Q: The target is an acyl-CoA-binding protein from Neisseriales: MSELEQQFIEMVEAVKNATINFQPNNIEKLKLYAFYKQATIGDIQGECPSVMNMVERAKWNAWNAIKGWSKEKAMQAYIDILKDK

The starting design is a 94-residue minibinder: SKEESARLSHKIAIITLKDIVEGLKIYVKKLKKLIKEGLKNIKKYKKLVKESKQTIKDSKELIKDFNKVDPSKPQKKLDKKASKLLDKAVKLIN

Co-folded model of the target and the binder:
């Protein structure tokens, strides 16, 4: 397990357990979702949801926006969002 | 990088706002249709109230007419009016 992978896993657990002082707004939540999915699965899968399904559509668009990112890039971006504020 | 993260935030915000605009435009159209249907129903119920009140008035008047006549004698005309008011009341309720 790489040092980057360890840092990513620890940060994901910290966010899940609310053990860090970070209250993400909706844009930040969408970015974290996209980074997590890209890091764990890779490129987005499935069709773009209806605009009437606003939450799922926003999630899809955020993940689609980083299509092609390496898993390592997504892991680093996840870690960096919490370091930047 | 901070620049790349900011560009991503900008892209996500714009596309989300565009989706909000599109989705809410569709929803407003749906709500306007439901309002039109609701207003049509309100108009229907107001008409039924008015007609029902008139039928109540006519029925009370006819009761007065029945009170003026000998109940032991046939009242063909009054009976026909009572029959018509019953038909009208049945239609209004159904």
């Amino acid at each position: 397990m790489s040092e980057l992978e360890q840092q990513f896993i620890e940060m994901v657990e910290a966010v899940k357990n609310a053990t860090i002082n970070f209250q993400p707004n909706n844009i930040e939540k969408l970015k974290l979702y996209a980074f997590y999915k890209q890091a764990t699965i890779g490129d987005i899968q499935g069709e773009c949801p209806s605009v009437m399904n606003m939450v799922e559509r926003a999630k899809w668009n955020a993940w689609n926006a980083i299509k092609g990112w390496s898993k390592e890039k997504a892991m680093q971006a996840y870690i960096d969002i919490l370091k930047d504020k | 990088s901070k620049e790349e993260s900011a560009r991503l935030s900008h892209k996500i915000a714009i596309i989300t706002l565009k989706d909000i605009v599109e989705g809410l435009k569709i929803y407003v159209k749906k709500l306007k249709k439901l309002i039109k249907e609701g207003l049509k129903n309100i108009k229907k119920y107001k008409k039924l109230v008015k007609e029902s009140k008139q039928t109540i008035k006519d029925s009370k008047e006819l009761i007065k007419d029945f009170n003026k006549v000998d109940p032991s004698k046939p009242q063909k005309k009054l009976d026909k009016k009572a029959s018509k008011l019953l038909d009208k009341a049945v239609k209004l309720i159904n």

What does the site look like?

A: It is mostly helical. The target offers hydrophobic side chains at V51, M52 and M54, and at L30, F35, I66 and W69, alongside polar N25, N26 and N61 and charged E28, K31, R57 and K73. All structures and outcomes here are computed, and none is measured. The starting design has no reliable placement on the target.

Q: What does the binder substitution E37A do?

A: It ranks better and becomes the current lead. The binder now has a defined pose, although A37, in its first helix, makes no lasting contact with the target. Direct contacts do not explain the gain.

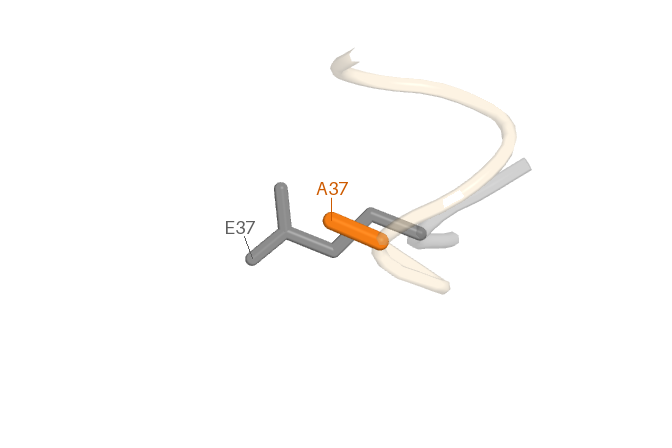
E37A, with no target residue near enough to draw; close-ups show old side chains in gray, new ones in orange and target residues in blue. Dashes in these pictures mark polar contacts in a single prediction; the text goes by what most predictions agree on, which may be fewer bonds.

Q: How about I26V?

A: That is expected to hurt. I26, in helix 1, rests against target M52, and with valine the pose becomes uncertain. Valine is one carbon smaller, so this hydrophobic contact may need isoleucine's reach.

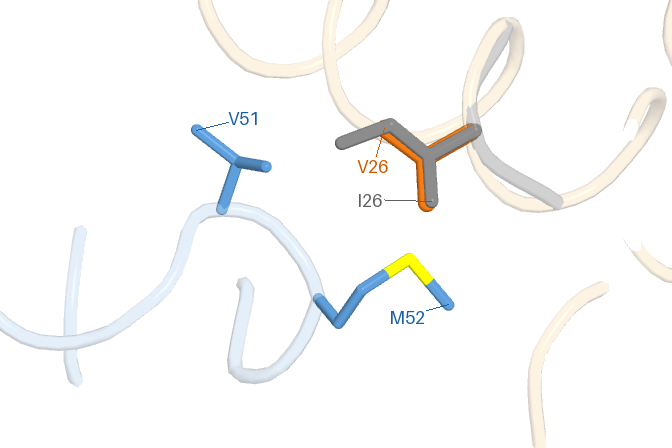
I26V beside target V51 and M52.

Q: And D19E with I26T?

A: This variant ranks far worse. In the current lead, D19 of helix 1 lies against target V51, forms a salt bridge with R57 and hydrogen-bonds to N61. The variant has no dependable pose. Glutamate may overshoot those partners, and threonine offers target M52 less hydrophobic surface, but their effects cannot be separated.

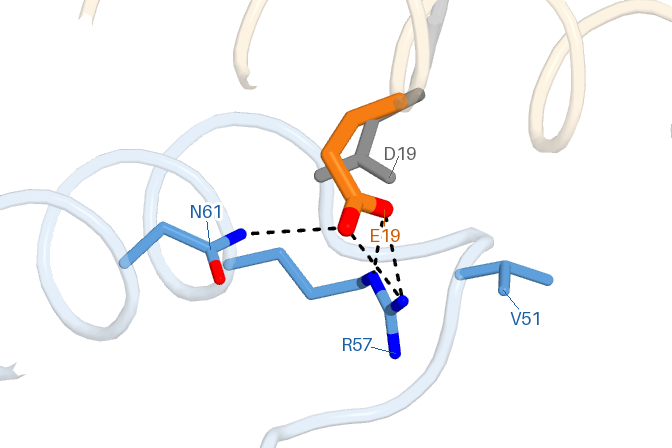
D19E among target V51, R57 and N61.

Q: What happens with I26V, Y27H and K80D?

A: The predicted effect is strongly negative, and the placement becomes unclear. Binder I26 and Y27 both lean on target M52 in the current lead, while K80, in helix 3, grazes target N25. I26V already hurts alone, and a smaller polar ring next door may weaken the same patch further.

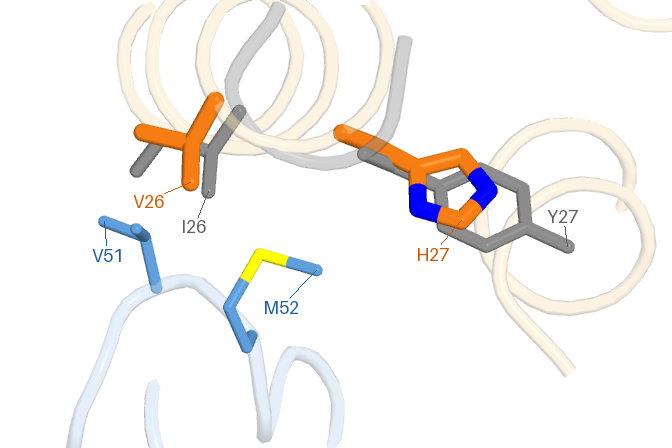
I26V and Y27H near target V51 and M52.

Q: What about E4W and L8Y?

A: They are predicted to be very harmful. Near the start of helix 1, E4 lies on target W69 and pairs with K73, while L8 nestles among target K31, F35 and I66. Tryptophan gives up the charge and tyrosine may crowd the leucine's space. Either could explain why no clear pose remains.

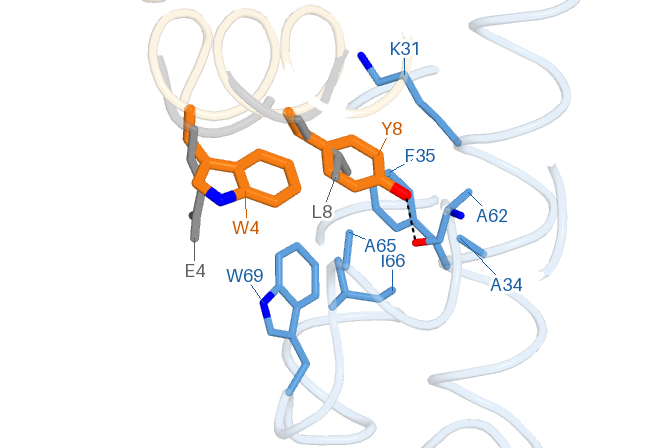
L8Y and E4W with target residues including K31, F35, I66 and W69.

Q: How does E51G fare?

A: It ranks worse. Position 51, in binder helix 2, has no consistent target contact before or after. Glycine favors helices poorly, so the cost may lie in the binder's own fold.

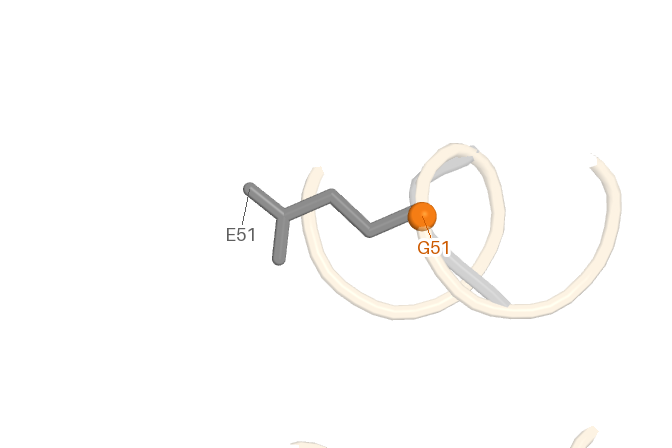
E51G, with no target residue close enough to show.

Q: Suppose the substitutions are I15K, E61D and K80D?

A: Together they are expected to help, and all three join E37A in the current lead. Binder D80 hydrogen-bonds to target N25, which lysine only brushes. K15, in helix 1, keeps isoleucine's contact with target N61 but brings a positive charge near R57. D61, in helix 2, stays off the interface like the glutamate it replaces. The new hydrogen bond is a plausible contributor, though it is not isolated, and K80D does not rescue the variant with I26V and Y27H.

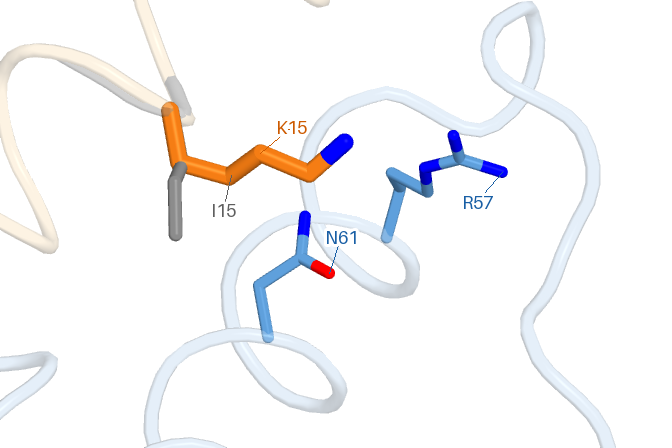
I15K next to target R57 and N61.

Q: What comes of L8I, D19S and A82G?

A: They are expected to hurt badly, leaving the pose unresolved. Isoleucine branches earlier than leucine and may fit poorly against target K31, F35 and I66. Serine cannot keep the salt bridge to target R57. A82 only skims target I27, but glycine there could loosen helix 3.

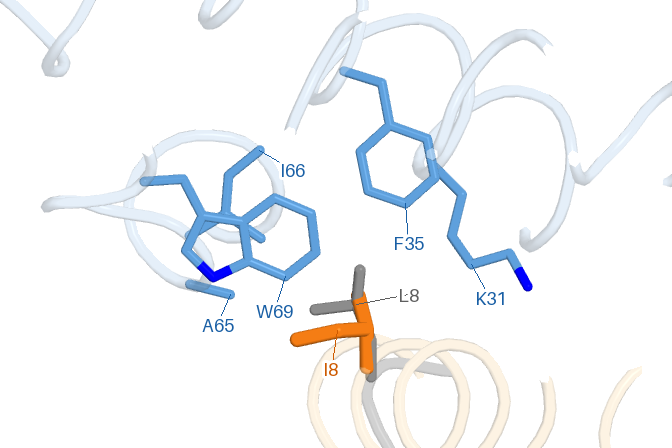
L8I with target K31, F35, A65, I66 and W69.

Q: And L24F plus Y27F?

A: That pair ranks far worse. L24 and Y27, in helix 1, sit against target M54 and M52 respectively, and the variant cannot be placed with confidence. Both replacements are hydrophobic, which suggests that shape, or perhaps the tyrosine hydroxyl, also matters around these methionines.

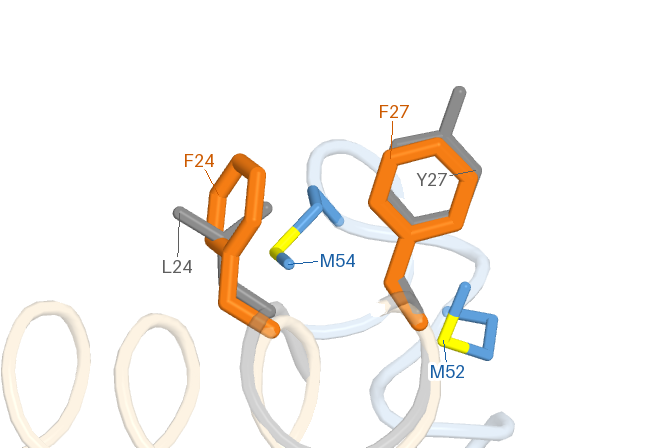
L24F and Y27F beside target M52 and M54.

Q: What is predicted for I12M, G23D and Y27F?

A: A large negative effect, with no settled pose. Binder I12 normally contacts target L30 and A62, and G23 lies lightly against target V51, M52 and M54. Aspartate would push a charge toward that hydrophobic cluster, a likely penalty, although the more flexible methionine and the lost hydroxyl may contribute.

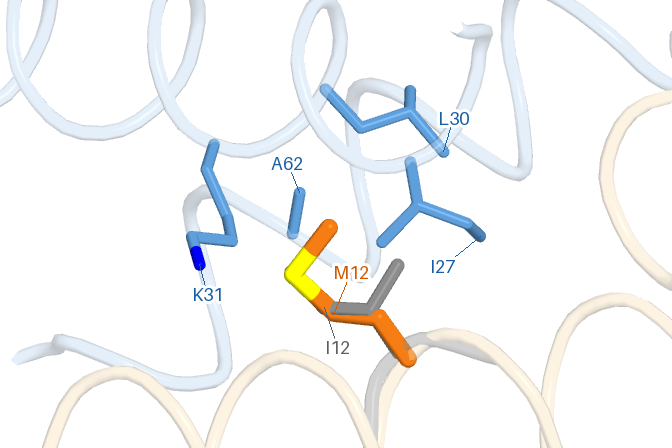
I12M among target I27, L30, K31 and A62.

Q: How do D79N and S83A compare with the current lead?

A: They rank far worse. In helix 3, alanine keeps the backbone hydrogen bond to target N26 but loses the two that serine's hydroxyl makes with that residue. N79 only grazes target N25 and I27, whereas D79 sits against I27. Binder L86 and D87 also lose hold of target N26. New contacts from binder S5 to target D84 and binder V90 to target V55 do not compensate, suggesting that the network around N26 matters.

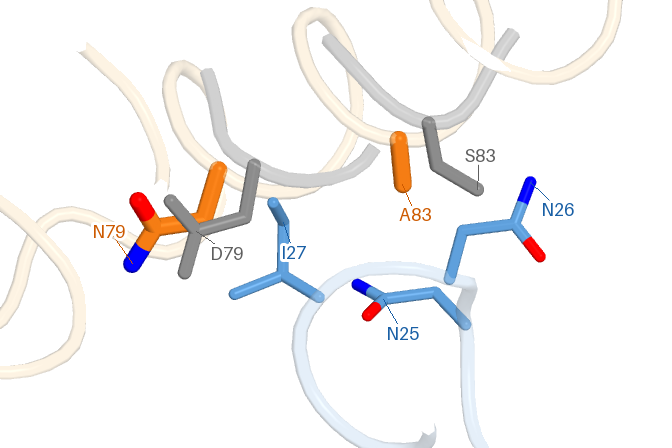
S83A and D79N with target N25, N26 and I27.

Q: What about D80L, V90T and I93T?

A: These are predicted to be harmful. All lie in helix 3. Leucine loses the hydrogen bond to target N25, and position 90 shifts from target M54 to V55. T93 merely brushes M54, where isoleucine contacts both M52 and M54. Binder A82 gains contact with target I27, but the polar and hydrophobic losses probably outweigh that.

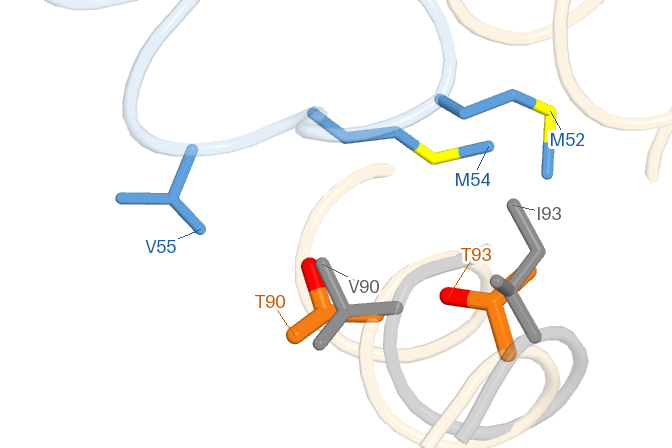
I93T and V90T near target M52, M54 and V55.

Q: What does K76Q do?

A: Its predicted effect is negative. K76, in helix 3, forms a salt bridge with target E28, while neutral glutamine makes only glancing contact with target N25, E28 and K85. As the sole substitution, it points to the value of that charge pair.

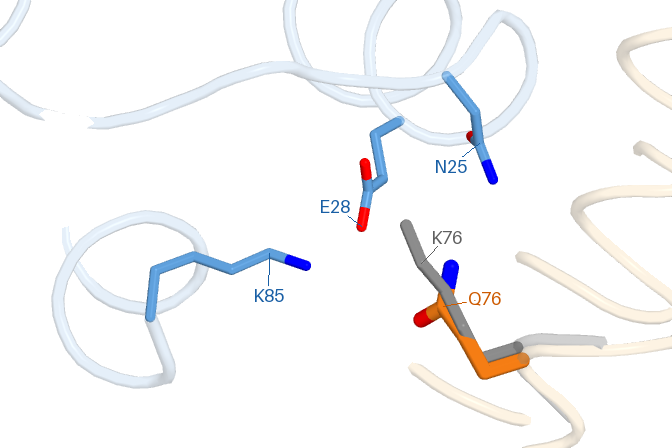
K76Q with target N25, E28 and K85.

Q: And S5Q, D19Q and I26W together?

A: They are expected to hurt greatly. In helix 1, Q5 keeps serine's hydrogen bonds to target K31 and also reaches F35 and A77, while W26 covers target V51 as well as M52. Q19 trades the R57 salt bridge and N61 hydrogen bond for bonds to the target backbone at M54 and A58. Elsewhere, binder E22 pairs with target R57 and binder I12 gains contact with target I27 and K31, but binder Y27 and I93 both leave M52. The added contacts apparently cannot replace the lost ones.

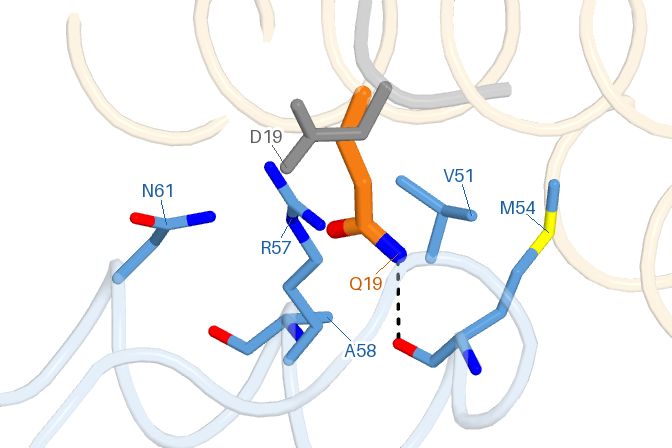
D19Q among target V51, M54, R57, A58 and N61.

Q: Where does S9L with E22S rank?

A: Far worse than the current lead. In helix 1, S9 hydrogen-bonds to target K31 and E22 lies along target V51. Leucine's side chain cannot make that bond, and serine may be too short to reach V51. The variant has no trustworthy pose to show which matters more.

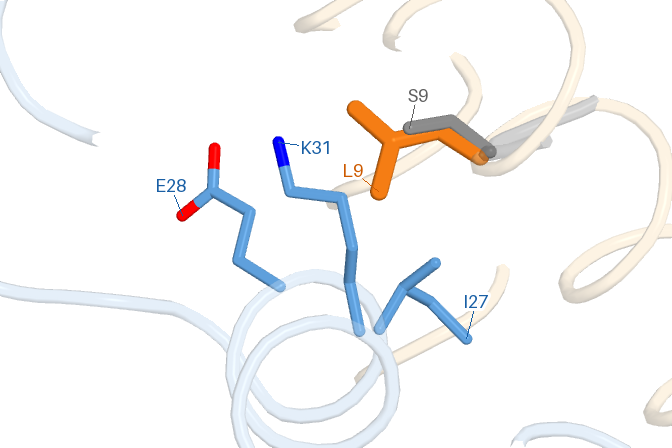
S9L near target I27, E28 and K31.

Q: How about L8D, T16L and I26M?

A: The combination is predicted to be very harmful, and its placement is uncertain. Aspartate puts a charge where binder L8 meets target F35 and I66, which is probably costly. Binder T16 has only slight contact with target L30 and A58, yet leucine might crowd them, and methionine may fit target M52 less well than I26 does.

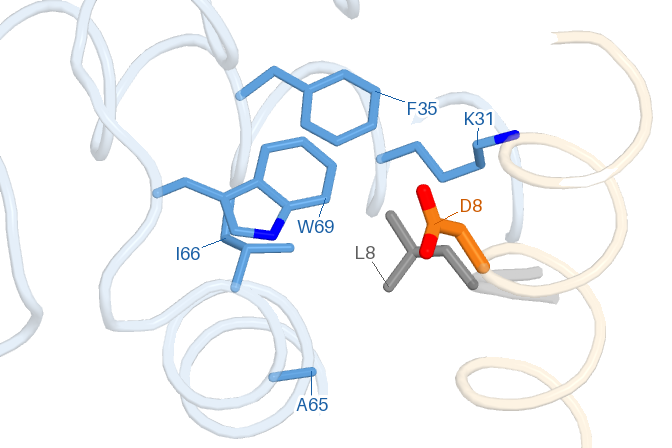
L8D with target K31, F35, A65, I66 and W69.

Q: What happens with E3K and I93V?

A: This variant ranks far better and becomes the current lead. Position 3, in helix 1, has no stable target contact with either side chain. V93, at the end of helix 3, keeps the contact with target M52 and drops the one with M54. The contacts do not explain so large a gain, and neither substitution can be credited alone.

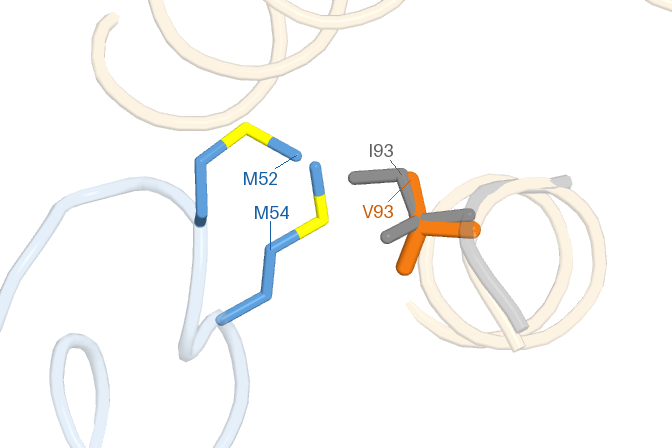
I93V beside target M52 and M54.

Q: And K15Y, I20E and A89N?

A: The predicted effect is sharply negative, with no convincing pose. Binder A89, in helix 3, rests on target M54, and I20, in helix 1, just reaches it, so polar replacements may suit that methionine poorly. Tyrosine removes the like charge near target R57 but adds bulk by N61, and its own effect is unknown.

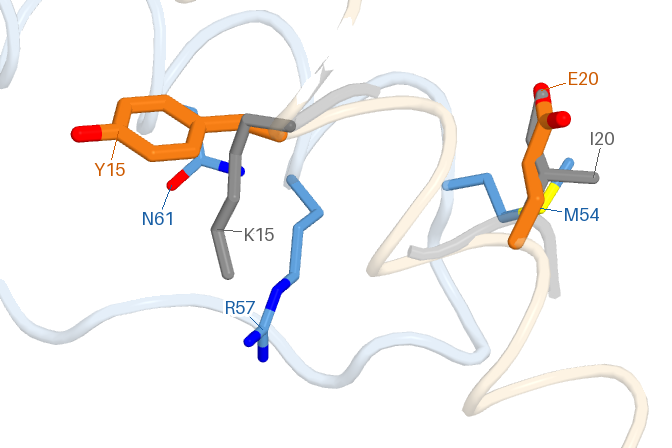
K15Y and I20E with target M54, R57 and N61.

Q: Which design is best overall?

A: The one carrying E3K, I15K, E37A, E61D, K80D and I93V. It ranks far better than the start and has a confident predicted interface. Its sequence is: SKKESARLSHKIAIKTLKDIVEGLKIYVKKLKKLIKAGLKNIKKYKKLVKESKQTIKDSKDLIKDFNKVDPSKPQKKLDDKASKLLDKAVKLVN

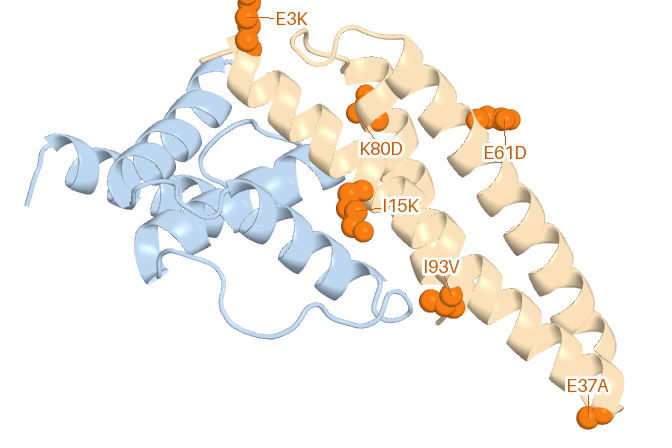
The final complex, with the target pale blue, the binder pale orange and side chains that differ from the start as orange spheres.

Q: So what does this target want from a binder?

A: The predictions favor an interface carried by helices 1 and 3. On helix 1, they favor aliphatic side chains at L8, against target F35 and I66, and at I12, against target L30 and A62. Around these, small polar S5 and S9 bond to target K31, acidic E4 pairs with target K73, and short, acidic D19 engages target R57 and N61.

The target's methionines appear to want closely fitted nonpolar surfaces: binder I26, Y27 and V93 for M52, and binder L24 and A89 for M54. On helix 3, the favored polar pattern is a positive K76 for target E28, D80 for target N25, and the S83 hydroxyl with D87 for target N26.

The predictions argue against shortening binder I26, neutralizing K76 or putting glycine at position 51, each seen on its own. Less directly, since the substitutions come in groups, they disfavor replacing binder L8, D19 or S83 and adding polarity or bulk around the target's methionines.